A tryptophan, the last residue of the target chain, is the most distinctive feature of a site that also contains acidic loops and a helical patch of aromatic and aliphatic side chains. The target is a gamma-glutamylcyclotransferase AIG2-like domain-containing protein from Halobacteriovorax, and the binder is a 66-residue minibinder. All structures, and all gains, losses and null effects described here, are estimated by computation rather than measured.

Target sequence: MKIFVFGSLLSQDVLNIVLGENHIRLDKLPIKEISNFQAYYVENEDYPMLVEKEYEVLSGKVITIDNKEHLDRLTHYEGEENPLKIISADDSLYAFLADSTLTPSPKKWDLNNWLQSPAYKDFLERVKKFMSQIELGLDNW

Starting binder: GVLDTEASRIQYRRLRPKVEKMLRKGLSAEEIVDHMLLFRNAPIAAVILADLRSDPEYGPLIEANA

In silico complex, binder last:
């Protein structure tokens, strides 16, 4: 399964914590652009949401997920508020697309800005704690 | 309040079975909230735990896991 990633998962450290053992090297993947989508900060929050937005273009990367454990971990990380959806049938490309429970702010997501923000400094420890829920047998669905 | 919006009430309903499951696995209320610090879920989890304190099935688990 090919999944477009655009947000916090473009940090190799975050991706490794979310997936566990993996062989994905983000720095070896080409930039992918998708049309008619944009990422915004969630209203009053420091993390992003992906929405359909006519005439917008968004850059990210495509990761290949063929392991059920990795897919379950990604689904847990993204939560029910970002369901996995096909965004290009011709390319067989999926993304975690925000549902109606998330409200976008007017501010476009900026990965480099986020990586330099205070919100990121402790994020790695918080995502480790969040992902440890998988060991408890938690089911997001 | 934390549940003033329809979106937060939907999230409450999504998270409540997960909080209940964490209690059954032996997590304390403090540990559950700590697991929810990422993203916006911790305030909603706290409300769920407050509601569950009077629940005949889960209230005793909150006390036992403390």
């Amino acid at each position: 399964m090919k999944i477009f990633v655009f947000g916090s998962l473009l940090s190799q450290d975050v991706l490794n914590i979310v997936l566990g053992e993996n062989h994905i090297r983000l720095d070896k993947l080409p930039i992918k652009e998708i049309s008619n989508f944009q990422a915004y900060y969630v209203e009053n929050e420091d993390y992003p949401m992906l929405v359909e937005k006519e005439y917008e273009v968004l850059s990210g990367k495509v990761i290949t997920i063929d392991n059920k454990e990795h897919l379950d971990r990604l689904t847990h990380y993204e939560g029910e508020e970002n369901p996995l959806k096909i965004i290009s049938a011709d390319d067989s490309l999926y993304a975690f697309l925000a549902d109606s429970t998330l409200t976008p702010s007017p501010k476009k997501w900026d990965l480099n800005n986020w990586l330099q923000s205070p919100a990121y400094k402790d994020f790695l420890e918080r995502v480790k704690k969040f992902m440890s829920q998988i060991e408890l047998g938690l089911d997001n669905w | 309040g934390v549940l003033d919006t329809e979106a937060s009430r939907i999230q409450y309903r999504r998270l409540r079975p997960k909080v209940e499951k964490m209690l059954r696995k032996g997590l304390s209320a403090e540990e559950i909230v700590d697991h929810m610090l990422l993203f916006r879920n911790a305030p909603i989890a706290a409300v769920i735990l407050a509601d569950l304190r009077s629940d005949p099935e889960y209230g005793p688990l909150i006390e036992a896991n403390a």

In the starting model, the binder's first helix runs past target T101, E80, D99 and L138, and its second helix meets target K129 and Q133. Binder L38 and F39 lie against the target's aromatic residues, with R40 beside target E45. Each mutant is built from and compared with the current lead, initially this design, and its mutations are carried forward only if it becomes the new lead. All mutations are in the binder.

## Mutant 1

Q11L/R14K/R40L is predicted to be deleterious, and the mutant cannot be placed reliably on the target. In the lead, Q11 grazes target E81, R14 forms a salt bridge with D99 and a hydrogen bond to T101, and R40 also bonds to T101. Lysine keeps the charge of arginine but lacks its broad hydrogen-bonding group, and leucine has neither, so weaker polar anchoring is a plausible cause.

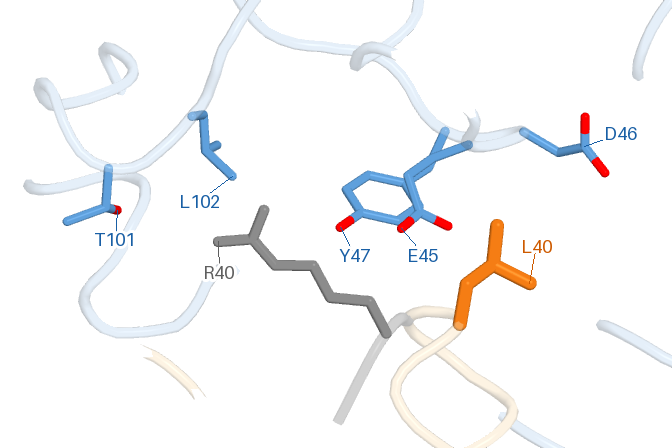
R40L near target E45, Y47 and T101, with the old side chain in gray, the new one in orange and target residues in blue. Dashes in these pictures mark polar contacts in a single prediction; the description keeps to bonds found in a majority of the models.

## Mutant 2

The predicted effect of D34S/R40S is negative, again without a dependable model of the complex. Serine can reproduce neither the salt bridge from D34 to target K129 nor the reach of R40 to the T101 backbone. Removing both may leave this pose too little support.

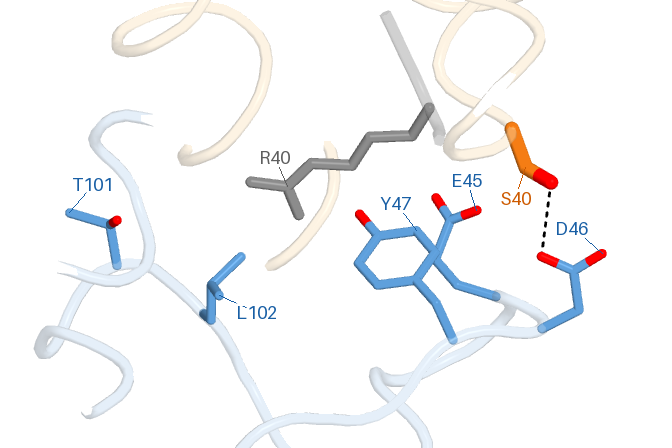
R40S beside target E45, D46, Y47 and T101.

## Mutant 3

L38S/R40S is expected to enhance affinity greatly and becomes the current lead. The binder shifts its pose. Loop residue 38 leaves target F123, V127 and F130 and, as serine, hydrogen-bonds to E45 and Y47, while S40 bonds to E45 through both side chain and backbone. Binder L37 takes over the hydrophobic patch, newly touching target Y77, F123 and V127.

The new arrangement appears to match polar and nonpolar surfaces better, despite some lost contacts with target K129 and Y47. Since R40S also occurs in mutant 2, it does not ensure a gain by itself.

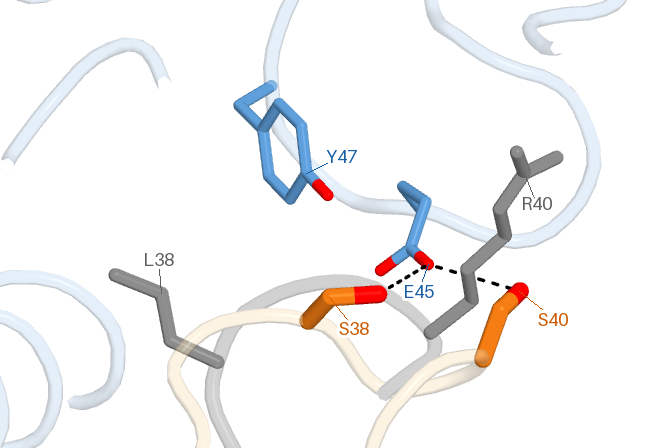
L38S/R40S with target E45 and Y47, the old binder laid onto the new pose.

## Mutant 4

L37P/F39P is predicted to be severely damaging, and no credible pose emerges. In the lead, L37 nestles among target Y77, F123, R126, V127 and F130, and F39, in the third helix, rests on E45, D46 and R126. Both also make backbone hydrogen bonds, to R126 and E45 respectively. Proline lacks an amide hydrogen and restricts the backbone, so it probably disturbs both the packing and the bonding.

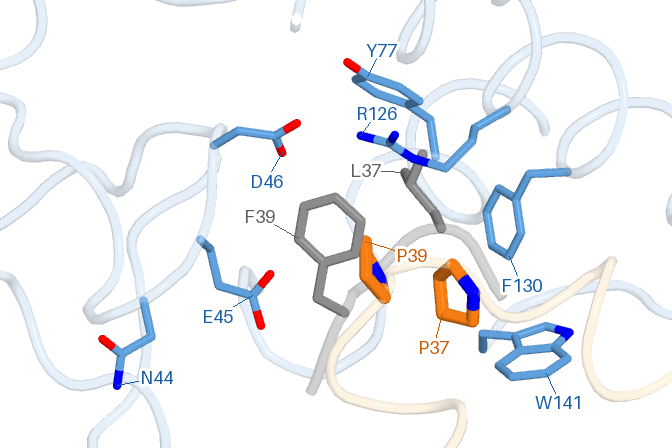
L37P/F39P among target E45, D46, Y77, R126 and F130.

## Mutant 5

D34E/S38H/F39L is inferior by the score. E34 only brushes target K129, where aspartate forms a salt bridge. H38 keeps a hydrogen bond to Y47 but exchanges E45 for E81, and L39 stays against R126 while losing the ring's packing with E45 and D46. Any of these changes could account for the decline.

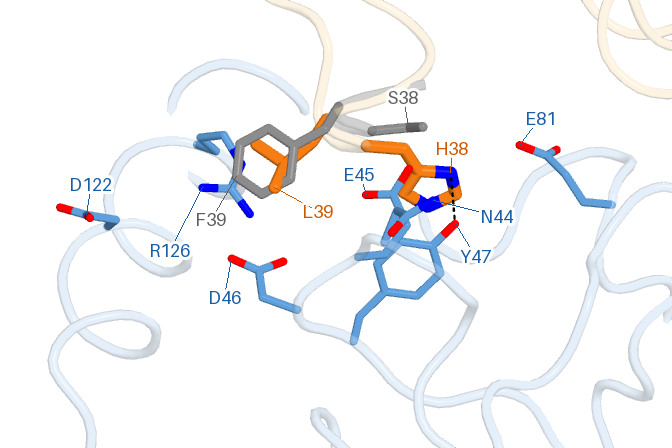
F39L and S38H near target E45, D46, Y47, E81 and R126.

## Mutant 6

M22L/H35L is expected to reduce affinity sharply, and the binder's position becomes uncertain. M22 in the first helix touches target L138 in the lead, and H35 in the second lies against K129. Branched leucine may fit one of these surfaces poorly, but the contacts do not explain so large an effect.

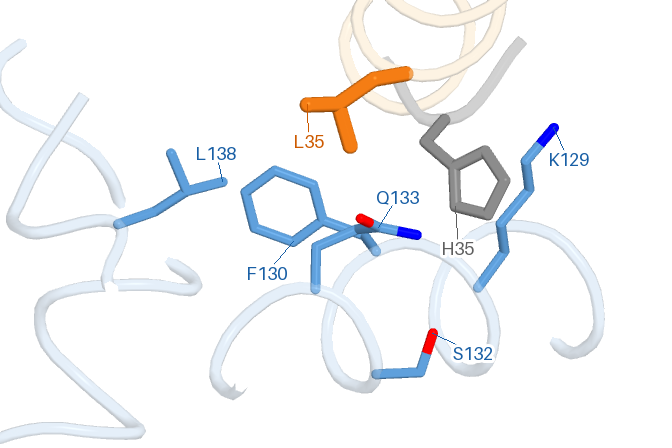
H35L facing target K129, F130, S132 and Q133.

## Mutant 7

For Q11M/H35Y, the predicted effect is strongly negative, with no trustworthy pose. Methionine removes a polar group that skims target E81 and T101, and tyrosine puts a larger ring where H35 meets K129. Together with mutant 6, this suggests that position 35 may be sensitive to shape, although neither mutant changes it alone.

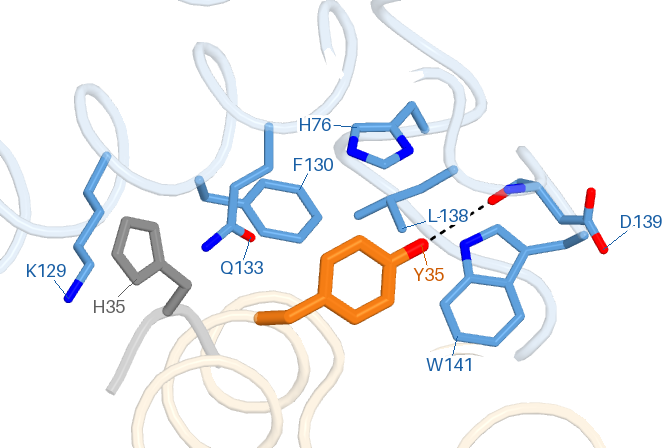
H35Y near target K129, F130, Q133 and L138.

## Mutant 8

I32V/D34S/H35M is predicted to be beneficial and becomes the current lead. M35 keeps the contact with target K129 and adds both packing and a backbone hydrogen bond with Q133. A flexible, unbranched side chain may follow this helix surface better than leucine or tyrosine, though the three mutations are not separated.

Position 32 has no persistent target contact before or after. S34 gives up the K129 salt bridge, and S38 trades its hydrogen bonds for packing against Y47, so these polar interactions appear dispensable here.

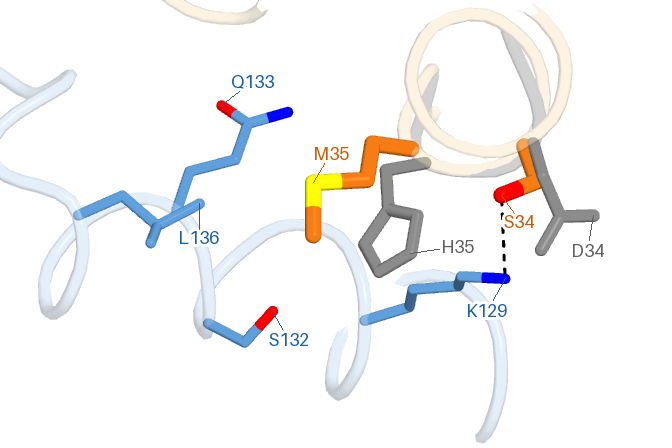
H35M and D34S along target K129, S132, Q133 and L136.

## Mutant 9

L37Y/N41I is predicted to be highly deleterious. Y37 reaches target Y47 and hydrogen-bonds to the Y77 backbone, but no longer packs with Y77 or V127. I41, in the third helix, loses the slight contact of asparagine with E81. S38 regains its bonds to E45 and Y47, yet the added hydrogen bonds do not compensate, perhaps because the rigid ring fits the patch poorly.

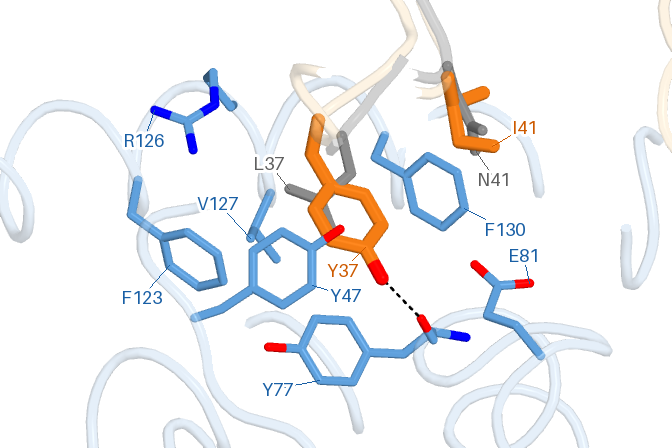
L37Y/N41I with target Y47, Y77, E81, F123, V127 and F130.

## Mutant 10

M35N/F39N is markedly inferior by the score. N35 retains the backbone bond to target Q133 but no longer packs against that residue. N39 adds hydrogen bonds to N44 and E45 while losing D46 and R126. Short amides, which are costly to strip of water, seem to be poor replacements for these larger nonpolar side chains.

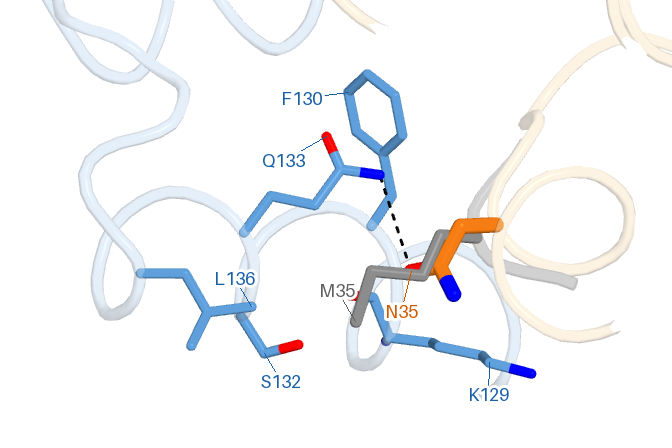
M35N beside target K129, S132 and Q133.

## Mutant 11

M36Q/P43A is predicted to be advantageous and becomes the current lead. Neither original residue contacts the target consistently. Q36, in the loop, now lightly touches target F130 and Q133, A43 remains clear of the interface, and binder M35 extends its packing to S132. These small changes do not fully explain the gain; alanine may also suit the third helix better than proline.

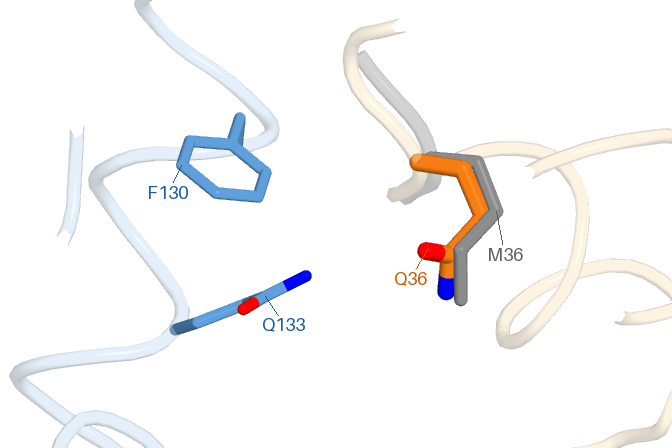
M36Q next to target F130 and Q133.

## Mutant 12

K18N/S38P is expected to reduce affinity. In the current lead, K18 of the first helix forms a salt bridge with target E80 and lies against W141, and asparagine replaces both with a hydrogen bond to Q133. P38 still touches Y47, but its neighbors L37 and F39 lose their backbone bonds to R126 and E45. Both the lost charge and a distorted loop are plausible causes.

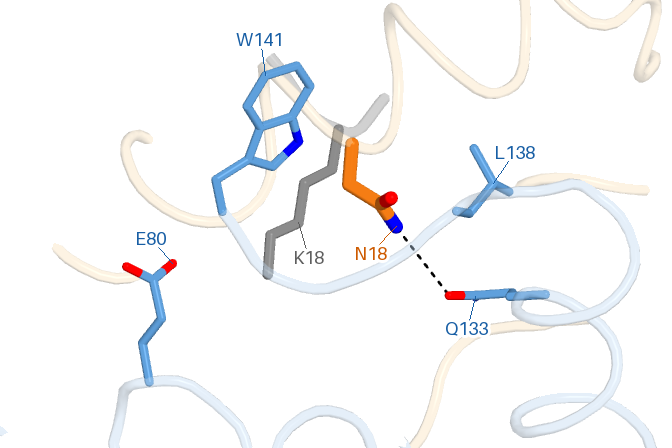
K18N among target E80, Q133, L138 and W141.

## Mutant 13

I10N/P17N/K18M has a negative predicted effect. Along the first helix, N10 keeps only a trace of isoleucine's packing with target T101, and N17 loses proline's marginal contact with W141. M18 turns to L138 and gives up E80 and W141. Binder R14 gains a salt bridge with E80, but this apparently does not offset the losses.

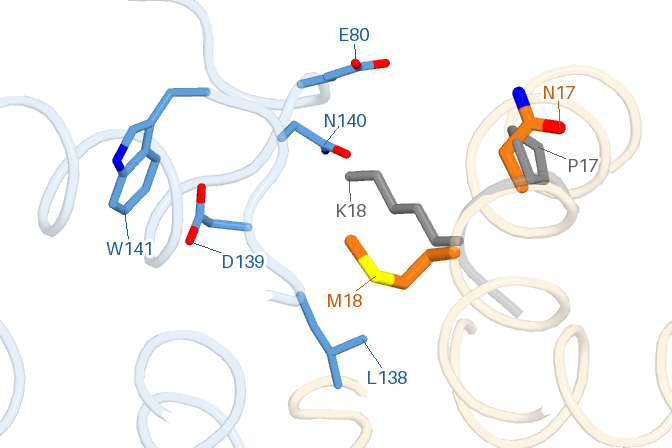
K18M and P17N near target E80, L138 and W141.

## Mutant 14

I10V/L37F is predicted to be damaging. V10 still meets target T101, and F37 keeps all of leucine's partners and adds Y47. Elsewhere, binder L27 loses target L136 and S40 loses a hydrogen bond to E45. The ring may displace the binder slightly, which would cost more than its extra contact provides.

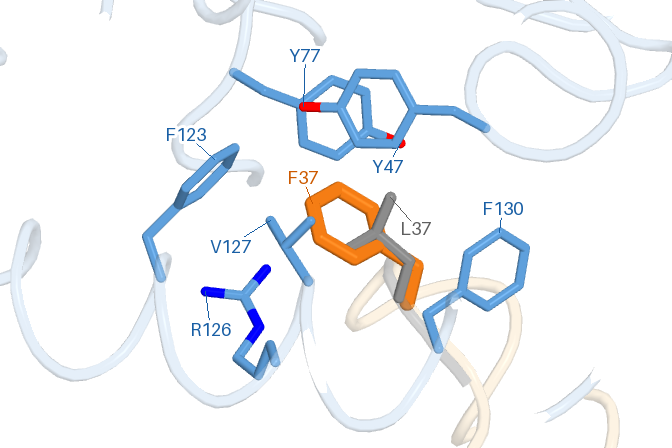
L37F surrounded by target Y47, Y77, F123, R126, V127 and F130.

## Mutant 15

P17Q/L37K is predicted to be neutral, and the current lead is retained. Q17 grazes target W141 as proline does. K37 touches Y77, F123 and F130, keeps the backbone bond to R126 and adds a hydrogen bond to the Y77 backbone, although packing with R126 and V127 and a bond from S40 to E45 are lost. Lysine's flexible hydrocarbon stem probably stands in for leucine while its amine finds a polar partner.

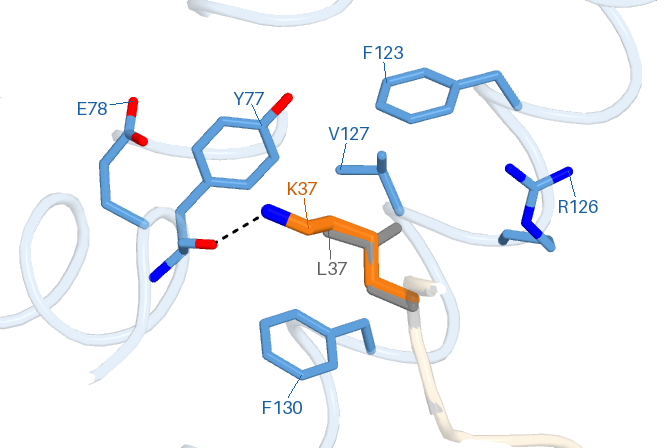
L37K with target Y77, E78, F123 and F130.

## Mutant 16

By the score, L27Q/S34I/F39V is inferior. Loop residue 27 exchanges packing with target L136 for a faint contact with L138, and I34 is as marginal at K129 as serine. V39 holds E45 but no longer reaches D46 or R126. Binder K25 gains L138, whereas the M35 contact with S132 and an S40 bond to E45 disappear. Reduced nonpolar coverage is a likely explanation.

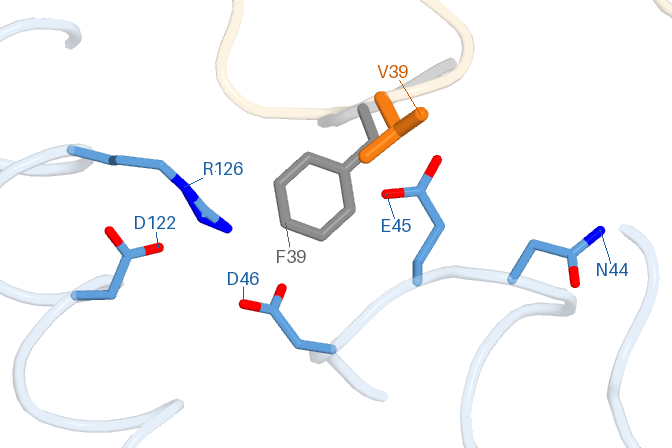
F39V facing target E45, D46 and R126.

## Mutant 17

R14E/F39R is expected to reduce affinity substantially. E14 loses the salt bridge with target D99 and the hydrogen bond to T101, and places a negative charge close to E80. R39 bonds to the N44 backbone but gives up D46 and R126, while M35 gains L136. Charge reversal beside an acidic surface is a probable contributor, though the loss of the F39 ring may matter as well.

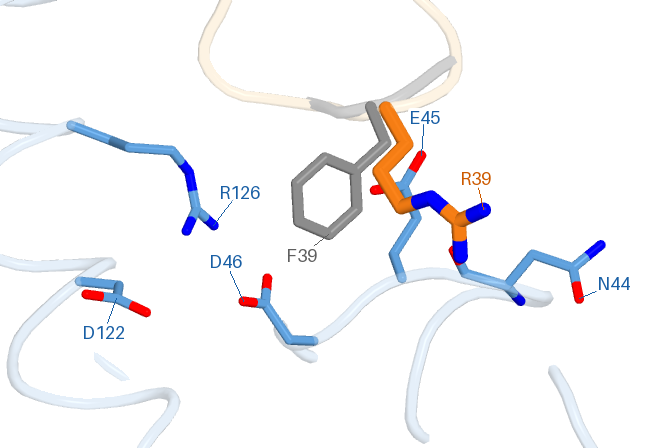
F39R near target N44, E45, D46 and R126.

## Mutant 18

A7M/K18Y is predicted to be deleterious. M7, early in the first helix, adds target S100 to its contact with T101. Y18 both packs with W141 and hydrogen-bonds to it, but forfeits the E80 salt bridge; binder K25 gains L138 and L27 loses L136. As in mutants 12 and 13, the decline accompanies an uncharged residue at 18, suggesting that the lysine's charge is useful.

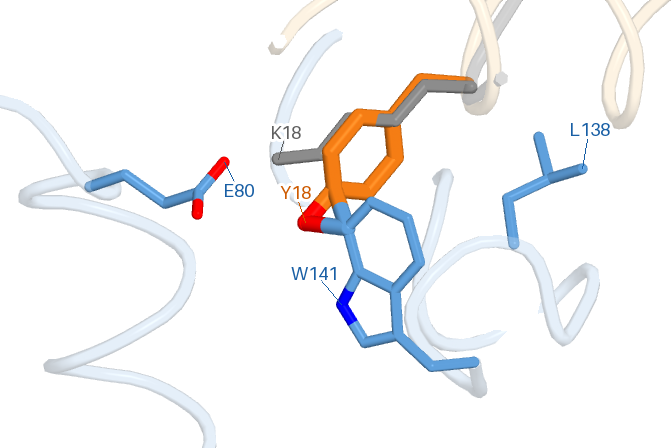
K18Y with target E80, L138 and W141.

## Mutant 19

The predicted effect of P17M/F39E is negative. M17 has no lasting contact with the target, and M35 loses S132. E39 preserves the backbone bond to target E45 but loses the ring's packing and brings a like charge close to that glutamate. Repulsion probably compounds the loss of surface contact.

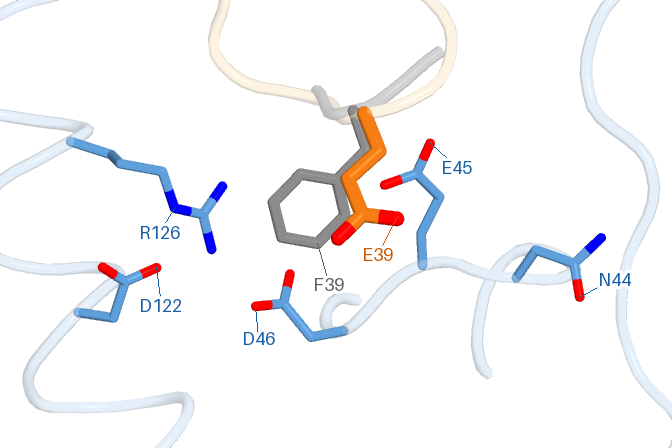
F39E beside target E45, D46 and R126.

## The resulting design

The best design overall is mutant 11, which carries I32V/D34S/H35M/M36Q/L38S/R40S/P43A. It is far superior to the starting binder by the score, and its interface is predicted with confidence.

Final sequence: GVLDTEASRIQYRRLRPKVEKMLRKGLSAEEVVSMQLSFSNAAIAAVILADLRSDPEYGPLIEANA

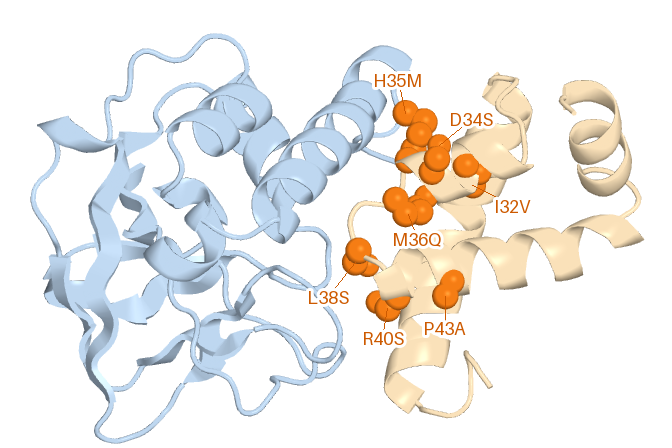
The final complex, with the target in pale blue, the binder in pale orange and side chains that differ from the start as orange spheres.

## What the target favors

The predictions favor an interface centered on binder residues 35 to 40, although each preference is inferred from mutations made in combination. Position 37 does best with a flexible aliphatic side chain against target Y77, F123, V127 and F130: leucine is retained and lysine appears tolerated, whereas mutants with aromatic rings there fall behind. Position 39 favors phenylalanine across target E45, D46 and R126. Serines at 38 and 40 suit the surface formed by target Y47 and E45, and methionine at 35 suits S132 and Q133.

On the first helix, the models favor positive charge facing the acidic loops, with R14 paired to target D99 and K18 to E80, the latter also lying against W141. Binder Q11 and N41 hydrogen-bond to target E81, while nonpolar I10, M22 and L27 cover T101, L138 and L136 respectively.

The predictions disfavor proline at 37 to 39, where backbone hydrogen bonds hold target R126 and E45, and acidic residues at 14 or 39. They also argue against giving up well-fitted packing for additional hydrogen bonds, since several mutants gain such bonds and are still expected to bind less well.